Designing a minibinder against a DUF1934 protein

The target is a DUF1934 domain-containing protein from Youngiibacter, possibly just one domain of the full protein. Its binding site is built mainly from strands, with loops around them.

Target sequence: MGKATIYIINKKPDEEPIEVVYKGSYSEGKEHSVVEYDESDLTGMEGIRTRINIYPDHMEIVRTGNLNARLKFKEGYIDSILYKMQYGTIAMEVSTEKLDIRKVENGYDILVRYDLEVKGDYKDKNDMSIRIVKS

The starting binder has 75 residues, arranged as three helices and a tail that follows helix 3.

Starting binder sequence: SEEEEFLKWANKFIEKLDIMIKNISSPERKERGKELKEEFKEAAKQLDPEEAIDLIAKIIVEFSDYILSRPINLN

Backbone model:
């Protein structure tokens, strides 16, 4: 229905934050809000549409098109993700340590702290903020 | 051939790595990205898909701040 600007900031400990800005659409339902935007070829993501489903206590990031993936963030939740490729599969876990979803006057302020792990091999911490500003 | 198809697949991933590396502002992290890219290229030259996939996993975790806001298309 309406238009929105989506600011996504990703940060690792002791690193500079990385900001990406999208122009997209916003709709507010009774149970949750939906934000949608197209990825761009500047990020290597041409042909992918991203939808963020925002609930009071969790959110989902859903990507469709040339990539299809679903990632759930909920405090204390471990989401298991399979990246299937032509020559192998990577099994990953996304563990949400902290999630703060705040509905504000003109959109949302969302803060997520999570761990990304490939079992037995690699693990790292990430902070992500998502600010949605309705136009 | 199977070798040609594997190298074609690997080269597509290298192109996406180049885009990611171009966007890295930290000189130390940009150099780290280049190091991992070269390791991936070497695994591809050795026709070693297991090592190539392991390096992709390493890159995804180590550079998740770039990748999860801009996921690499792996298909």
């Amino acid at each position: 229905m309406g238009k929105a600007t989506i600011y996504i900031i990703n940060k690792k400990p002791d690193e500079e934050p990385i900001e990406v800005v999208y122009k997209g659409s916003y709709s507010e339902g009774k149970e949750h809000s939906v934000v949608e935007y197209d990825e761009s070829d500047l990020t290597g993501m041409e042909g992918i549409r991203t939808r963020i489903n925002i609930y009071p206590d969790h959110m989902e990031i859903v990507r469709t098109g040339n990539l299809n993936a679903r990632l759930k963030f909920k405090e204390g939740y471990i989401d298991s993700i399979l990246y299937k490729m032509q020559y192998g599969t990577i099994a990953m876990e996304v563990s949400t340590e902290k999630l703060d979803i705040r509905k504000v006057e003109n959109g949302y302020d969302i803060l997520v702290r999570y761990d990304l792990e490939v079992k037995g091999d690699y693990k790292d911490k990430n902070d992500m903020s998502i600010r949605i500003v309705k136009s | 051939s199977e070798e040609e198809e594997f190298l074609k697949w690997a080269n597509k991933f290298i192109e996406k790595l180049d885009i990611m590396i171009k966007n890295i502002s930290s000189p130390e992290r940009k150099e780290r990205g280049k190091e991992l890219k070269e390791e991936f290229k070497e695994a591809a030259k050795q026709l070693d898909p297991e090592e190539a996939i392991d390096l992709i996993a390493k890159i995804i975790v180590e550079f998740s701040d770039y990748i999860l806001s801009r996921p690499i298309n792996l298909n």

Every structure and binding outcome here is a computed prediction, and none has been measured in an assay. Each candidate carries a few binder mutations and is compared with the parent, the best design so far. Mutations are discarded unless their candidate becomes the new parent.

What is the predicted consequence of R29W, I72L and N73Q for target engagement?

Result: Probably much weaker engagement. In helix 2, tryptophan still lies against target Glu15 but lacks arginine's complementary charge. In the tail, Leu72 loses a faint contact with target Met45, and Gln73 gives up the hydrogen bond to the backbone of target Asn66. Binder Asp54 also leaves target Tyr122. Any of these losses could contribute.

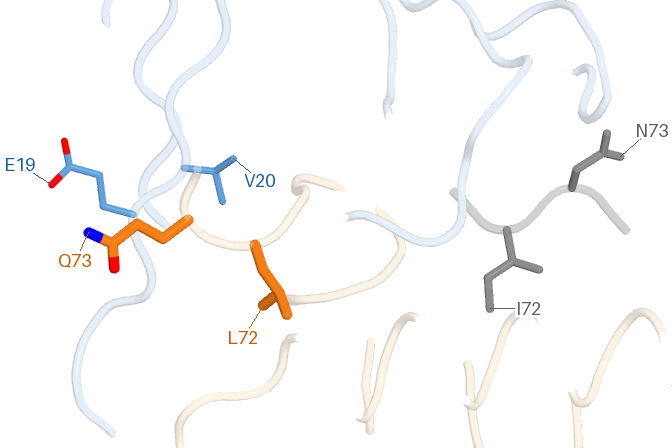
N73Q and I72L near target Glu19 and Val20, with the old binder laid onto the new pose; in close-ups, old side chains are gray, new ones orange and target residues blue. Throughout, dashed lines are the polar contacts of just the one model drawn; the text follows the consensus of the predictions, so the two can differ.

Is the candidate with E5L, D65I and L68E worth pursuing for binding?

Result: No, it is predicted to bind worse. Position 5 in helix 1 only grazes target Tyr87 either way. In helix 3, Asp65 rests against target Asn10, Lys12 and Ile18, whereas isoleucine makes only glancing contacts. Glu68 trades leucine's contact with target Tyr114 for a backbone hydrogen bond to target Arg63. The pose shifts, suggesting that helix 3 no longer sits as well.

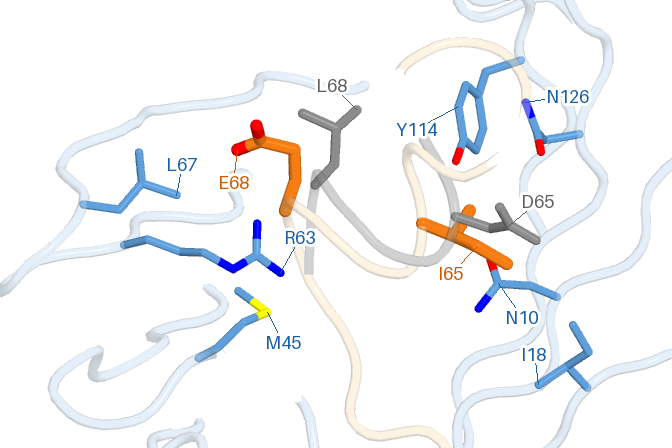
L68E and D65I with target Asn10, Ile18, Arg63 and Tyr114, the old binder laid onto the new pose.

What is the verdict on P49L, Y66F and L74V?

Result: Detrimental, by prediction. In helix 3, Leu49 makes firmer contact with target Tyr87 than proline does, and Phe66 keeps tyrosine's contact with target Ile18. In the tail, valine loses leucine's hold on target Tyr83 and Met85. Its shorter reach is a plausible cause, though it is not tested alone.

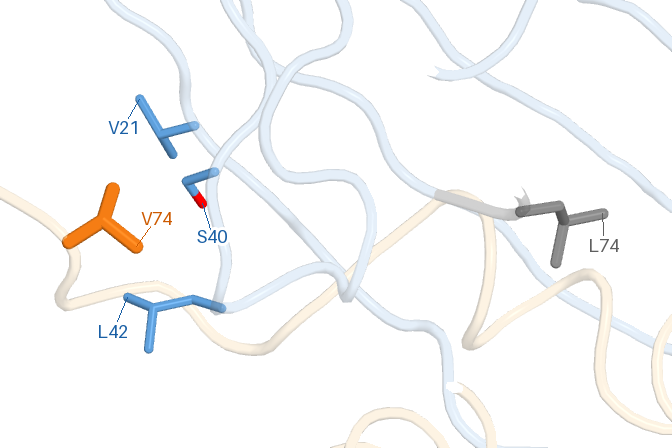
L74V with target Val21, Ser40 and Leu42, the old binder laid onto the new pose.

May I ask whether E62Q, D65S and L68E are bad news for binding?

Result: Yes, the prediction is bad news. Position 62 in helix 3 stays marginal to the interface. The small Ser65 keeps target Lys12 but lets go of Asn10 and Ile18, while Glu68 loses target Tyr114. Both candidates that replace Asp65 and put a charge at 68 fare worse, so the two effects cannot be separated.

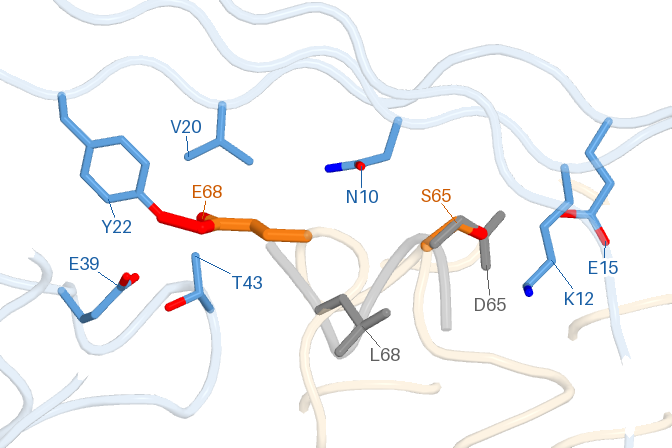
D65S and L68E with target Asn10, Lys12 and Tyr22.

What do you predict I60F and S69A do to target engagement?

Result: Probably weaker engagement. Midway along helix 3, phenylalanine reaches target Tyr83 and Met92, where isoleucine only skims the surface. At the helix's end, alanine keeps the backbone hydrogen bond to target Tyr22 but lacks the hydroxyl that bonds to target Asn10. In this parent, the added packing apparently fails to make up for that loss.

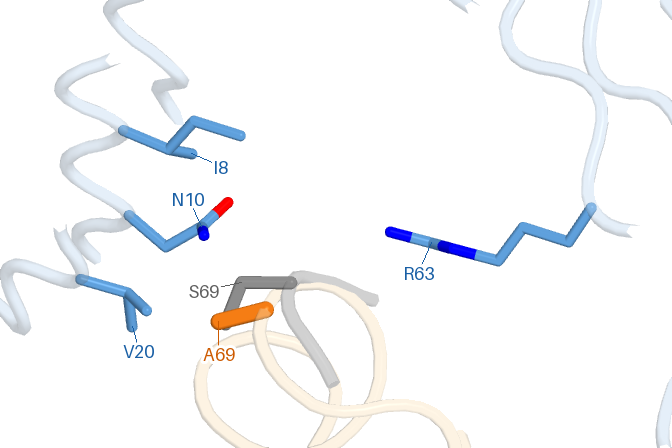
S69A with target Ile8, Asn10, Val20 and Arg63.

Are D54E, I56L and E62D, all in helix 3, worth pursuing?

Result: No, predicted binding is much worse. Glu54 keeps the hydrogen bond to target Tyr122 and replaces an awkward closeness to target Asp121 with a salt bridge to target Lys119. However, Leu56 loses target Ile90, binder Ala57 loses target Val118, and position 62 remains peripheral. Hydrophobic fit may matter more here than better charge pairing.

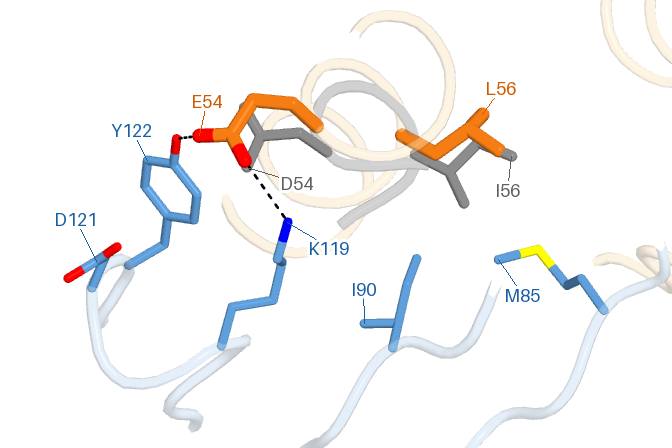
D54E and I56L with target Met85, Ile90, Lys119, Asp121 and Tyr122.

Your verdict on L68M, R70Y and L74F?

Result: Predicted to be beneficial, and this candidate becomes the parent. Flexible methionine moves from target Tyr114 to Asn10, Leu71 and Met128. In the tail, Tyr70 keeps arginine's contacts with target Val20 and Thr43 and adds Ile18, a largely nonpolar patch that should suit a ring. Phe74 stays against target Tyr83 and adds a backbone hydrogen bond to it. The credit belongs to the set.

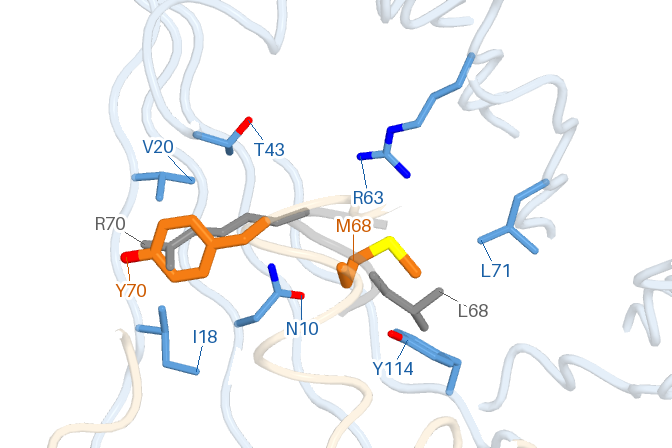
L68M and R70Y with target Asn10, Ile18, Val20, Thr43 and Leu71.

Would K58E, I60F and S69V, along helix 3, be bad news for binding?

Result: Yes, binding is expected to weaken. Glu58 loses lysine's contact with target Tyr122, and binder Asp54 leaves that ring too. Phe60 adds target Ile90 to its contact with Tyr83. Val69 touches target Asn10 and Val20 but loses serine's hydrogen bonds to Asn10 and Tyr22. The losses seem to outweigh the extra packing.

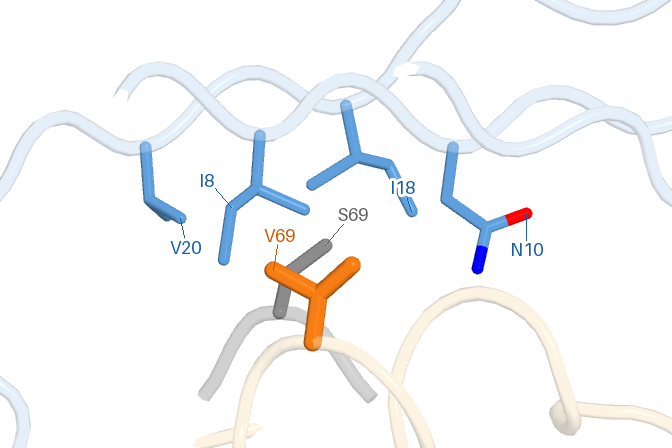
S69V with target Ile8, Asn10, Ile18 and Val20.

Predict the consequence of W9F and M68K: how does engagement change?

Result: Probably much weaker engagement. In helix 1, Phe9 still meets target Tyr87. Lys68 gives up methionine's contacts with target Asn10, Leu71 and Met128 and brings a positive charge close to target Arg63. Binder Tyr70 also slips off target Ile18 and Val20. Repulsion in a spot suited to a nonpolar side chain is the likeliest explanation.

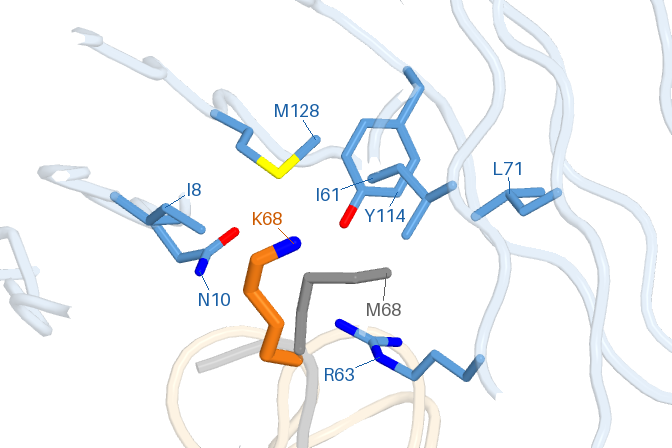
M68K with target Asn10, Arg63, Leu71 and Met128.

Is the I53V and N73P candidate worth pursuing?

Result: Not for binding, which is predicted to be about unchanged. Early in helix 3, the smaller Val53 loses target Tyr87 but keeps Met85, Gly88 and Ile90. Pro73 exchanges the hydrogen bond to target Asn66 for packing against target Met45 and Ile48. Gains and losses may roughly cancel, and the parent stays.

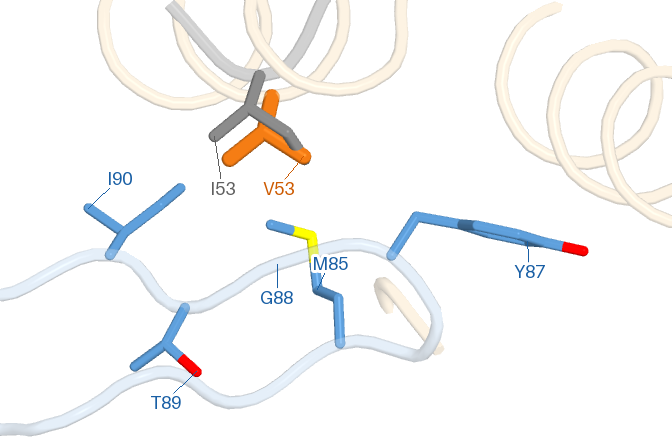
I53V with target Met85, Tyr87, Gly88 and Ile90.

What verdict do I60E and P71D earn?

Result: Neutral, by prediction, so the parent stays. Glu60 keeps isoleucine's contact with target Tyr83 and adds a hydrogen bond. In the tail, Asp71 turns proline's contact with target Arg63 into a salt bridge and bonds to target Thr50. The cost of taking charges out of water, along with contacts lost by binder Asn73 and Phe74, may offset these gains.

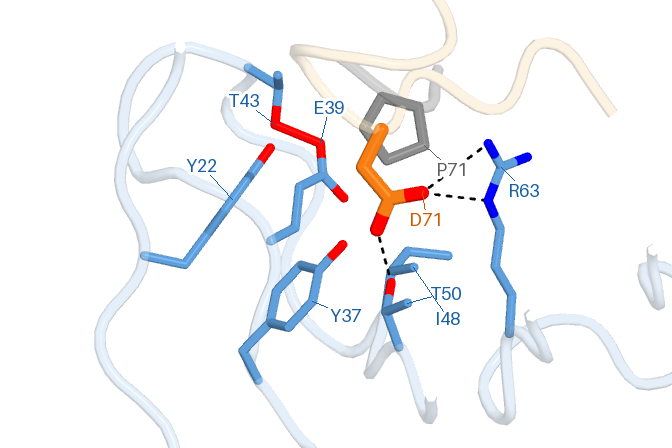
P71D with target Glu39, Thr50 and Arg63.

If you don't mind my asking, are I56F and Y66F bad news?

Result: Yes, bad news for predicted binding. Phe56 keeps target Ile90 but loses Met85, while binder Ile53 and Ala57 lose target Gly88 and Ile90, respectively. Phe66 still meets target Ile18. As with leucine at 56, only part of isoleucine's contact survives, suggesting that its shape suits this stretch of helix 3.

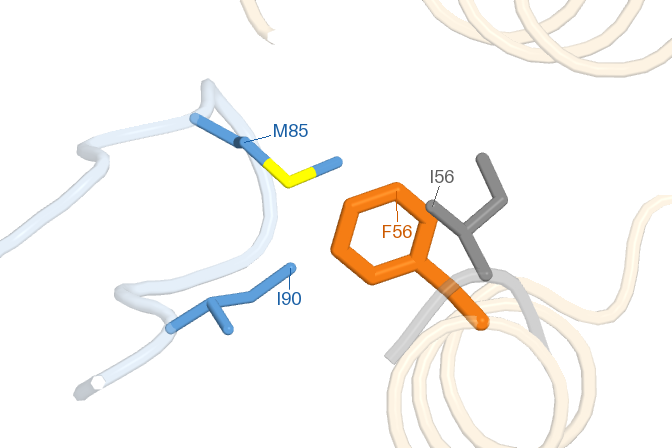
I56F with target Met85 and Ile90.

What consequence do you expect from S69L and N73P?

Result: Probably weaker engagement. Leu69 spreads across target Ile8, Asn10, Ile18 and Val20 but loses serine's hydrogen bonds, and binder Tyr70 leaves target Ile18. Pro73 again gives up the bond to target Asn66. Since N73P also appears in a neutral candidate, bulk at 69 is the stronger suspect.

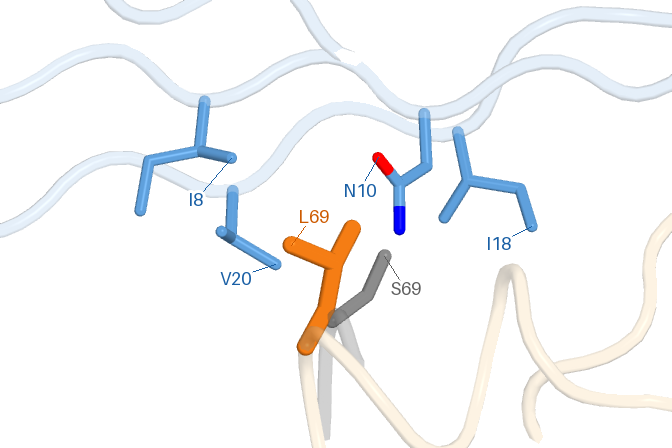
S69L with target Ile8, Asn10, Ile18 and Val20.

Is a candidate carrying W9M and K58M worth pursuing?

Result: No, it is predicted to bind worse. Met58 preserves the contact with target Tyr122, but Met9 loses tryptophan's contact with target Tyr87. Binder Phe6 also loses its backbone hydrogen bond to that residue. An aromatic ring at 9 may help hold helix 1 against this target loop.

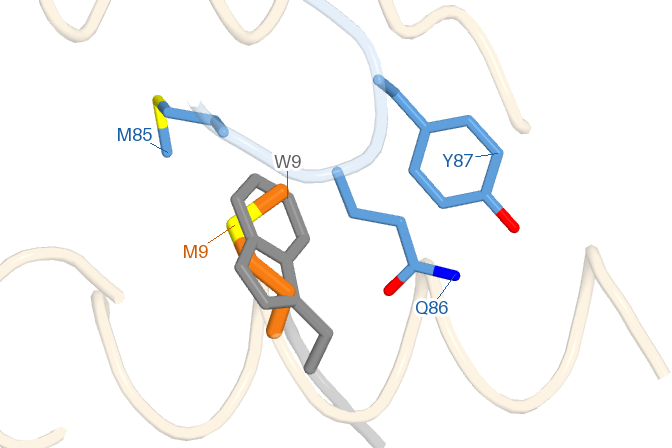
W9M with target Met85, Gln86 and Tyr87.

And the verdict on F6N and R29V?

Result: Predicted to be detrimental. In helix 1, Asn6 keeps phenylalanine's links to target Tyr87 and adds a hydrogen bond to target Gln86. Val29 no longer reaches target Glu15. Elsewhere, binder Ile53, Ala57 and Tyr70 lose target Met85, Ile90 and Ile18, respectively, so the new bond may come at the expense of the wider fit.

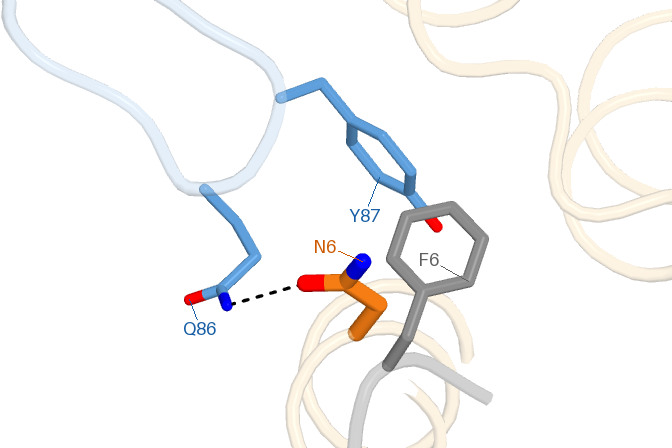
F6N with target Gln86 and Tyr87.

May I ask whether I60F and S69A are bad news for the current parent?

Result: No, they are predicted to be good news, and this candidate becomes the parent. Phe60 extends from target Tyr83 to Ile90 and Met92, a hydrophobic patch suited to its ring. Ala69 sheds serine's hydrogen bonds but nestles against target Asn10 and Ile18, while binder Tyr70 gains target Met45. The same pair fares worse in the starting design, so its value appears to depend on the changes at 68, 70 and 74.

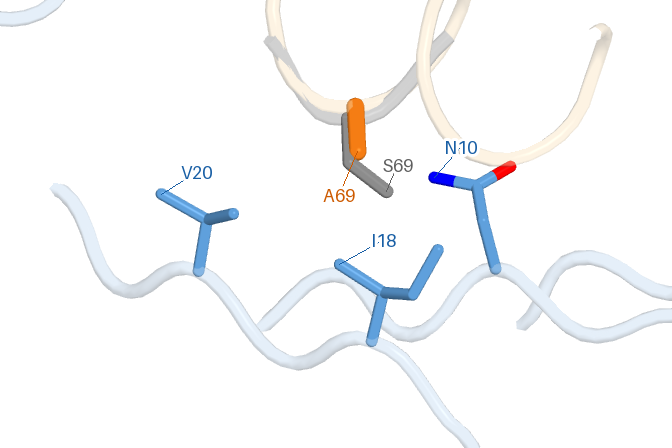
S69A with target Asn10, Ile18 and Val20.

What is the predicted consequence of V61L and P71D?

Result: Probably much weaker engagement. In helix 3, Leu61 trades valine's contacts with target Tyr122 and Asp124 for Val118 and Asp121, and binder Asp54 loses its hydrogen bond to target Tyr122. Asp71 again pairs with target Arg63 and Thr50 but loses proline's contact with Met45. P71D is part of a neutral candidate on the previous parent, which points tentatively to the larger leucine.

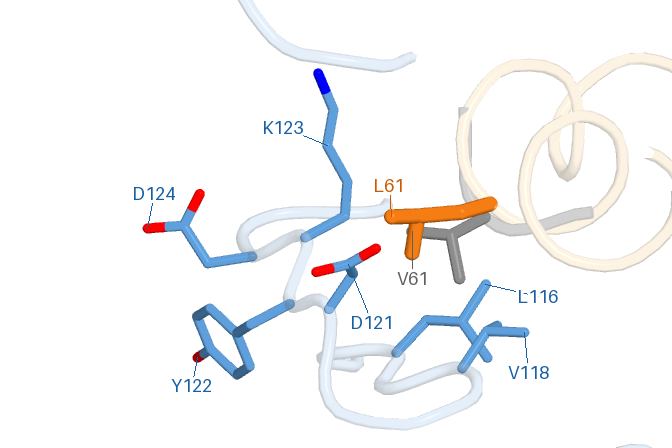
V61L with target Leu116, Val118, Asp121, Tyr122 and Asp124.

The best design overall carries I60F, L68M, S69A, R70Y and L74F. It is predicted to bind far better than the start, and its interface is modelled with confidence.

Final binder sequence: SEEEEFLKWANKFIEKLDIMIKNISSPERKERGKELKEEFKEAAKQLDPEEAIDLIAKIFVEFSDYIMAYPINFN

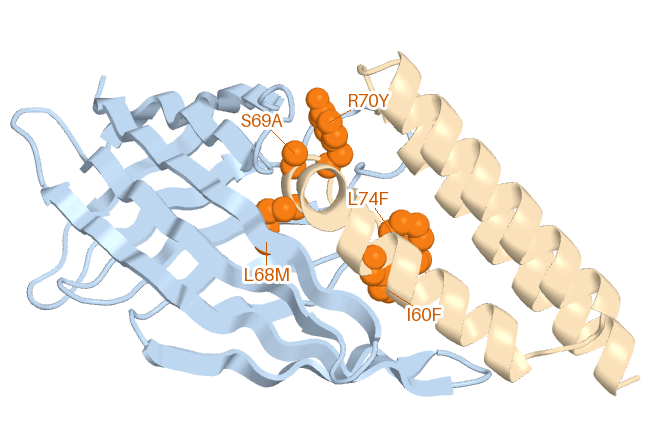
The whole final complex, with the target pale blue, the binder pale orange and the side chains that differ from the start as orange spheres.

The predictions favor a binder whose helix 3 carries the interface through well-fitted hydrophobic side chains. Binder Ile53, Ile56, Ala57 and Phe60 cover the patch around target Tyr83, Met85, Ile90 and Met92, while binder Asp54, Lys58 and a compact Val61 hold target Tyr122. Binder Ser64 and Asp65 supply polar partners for target Lys12. Beyond them, the favored combination is flexible, nonpolar Met68, small Ala69, and aromatic Tyr70 and Phe74, with Phe60 and Ala69 helping only once the other three are present. In helix 1, the rings of Phe6 and Trp9 flank target Tyr87.

The predictions disfavor candidates with a charge at binder position 68, more bulk at 61 or 69, a replacement for Ile56, Asp65 or Arg29, or a short side chain at 74, although each is tested only alongside other mutations. New salt bridges bring no predicted gain here, especially when packing is lost elsewhere.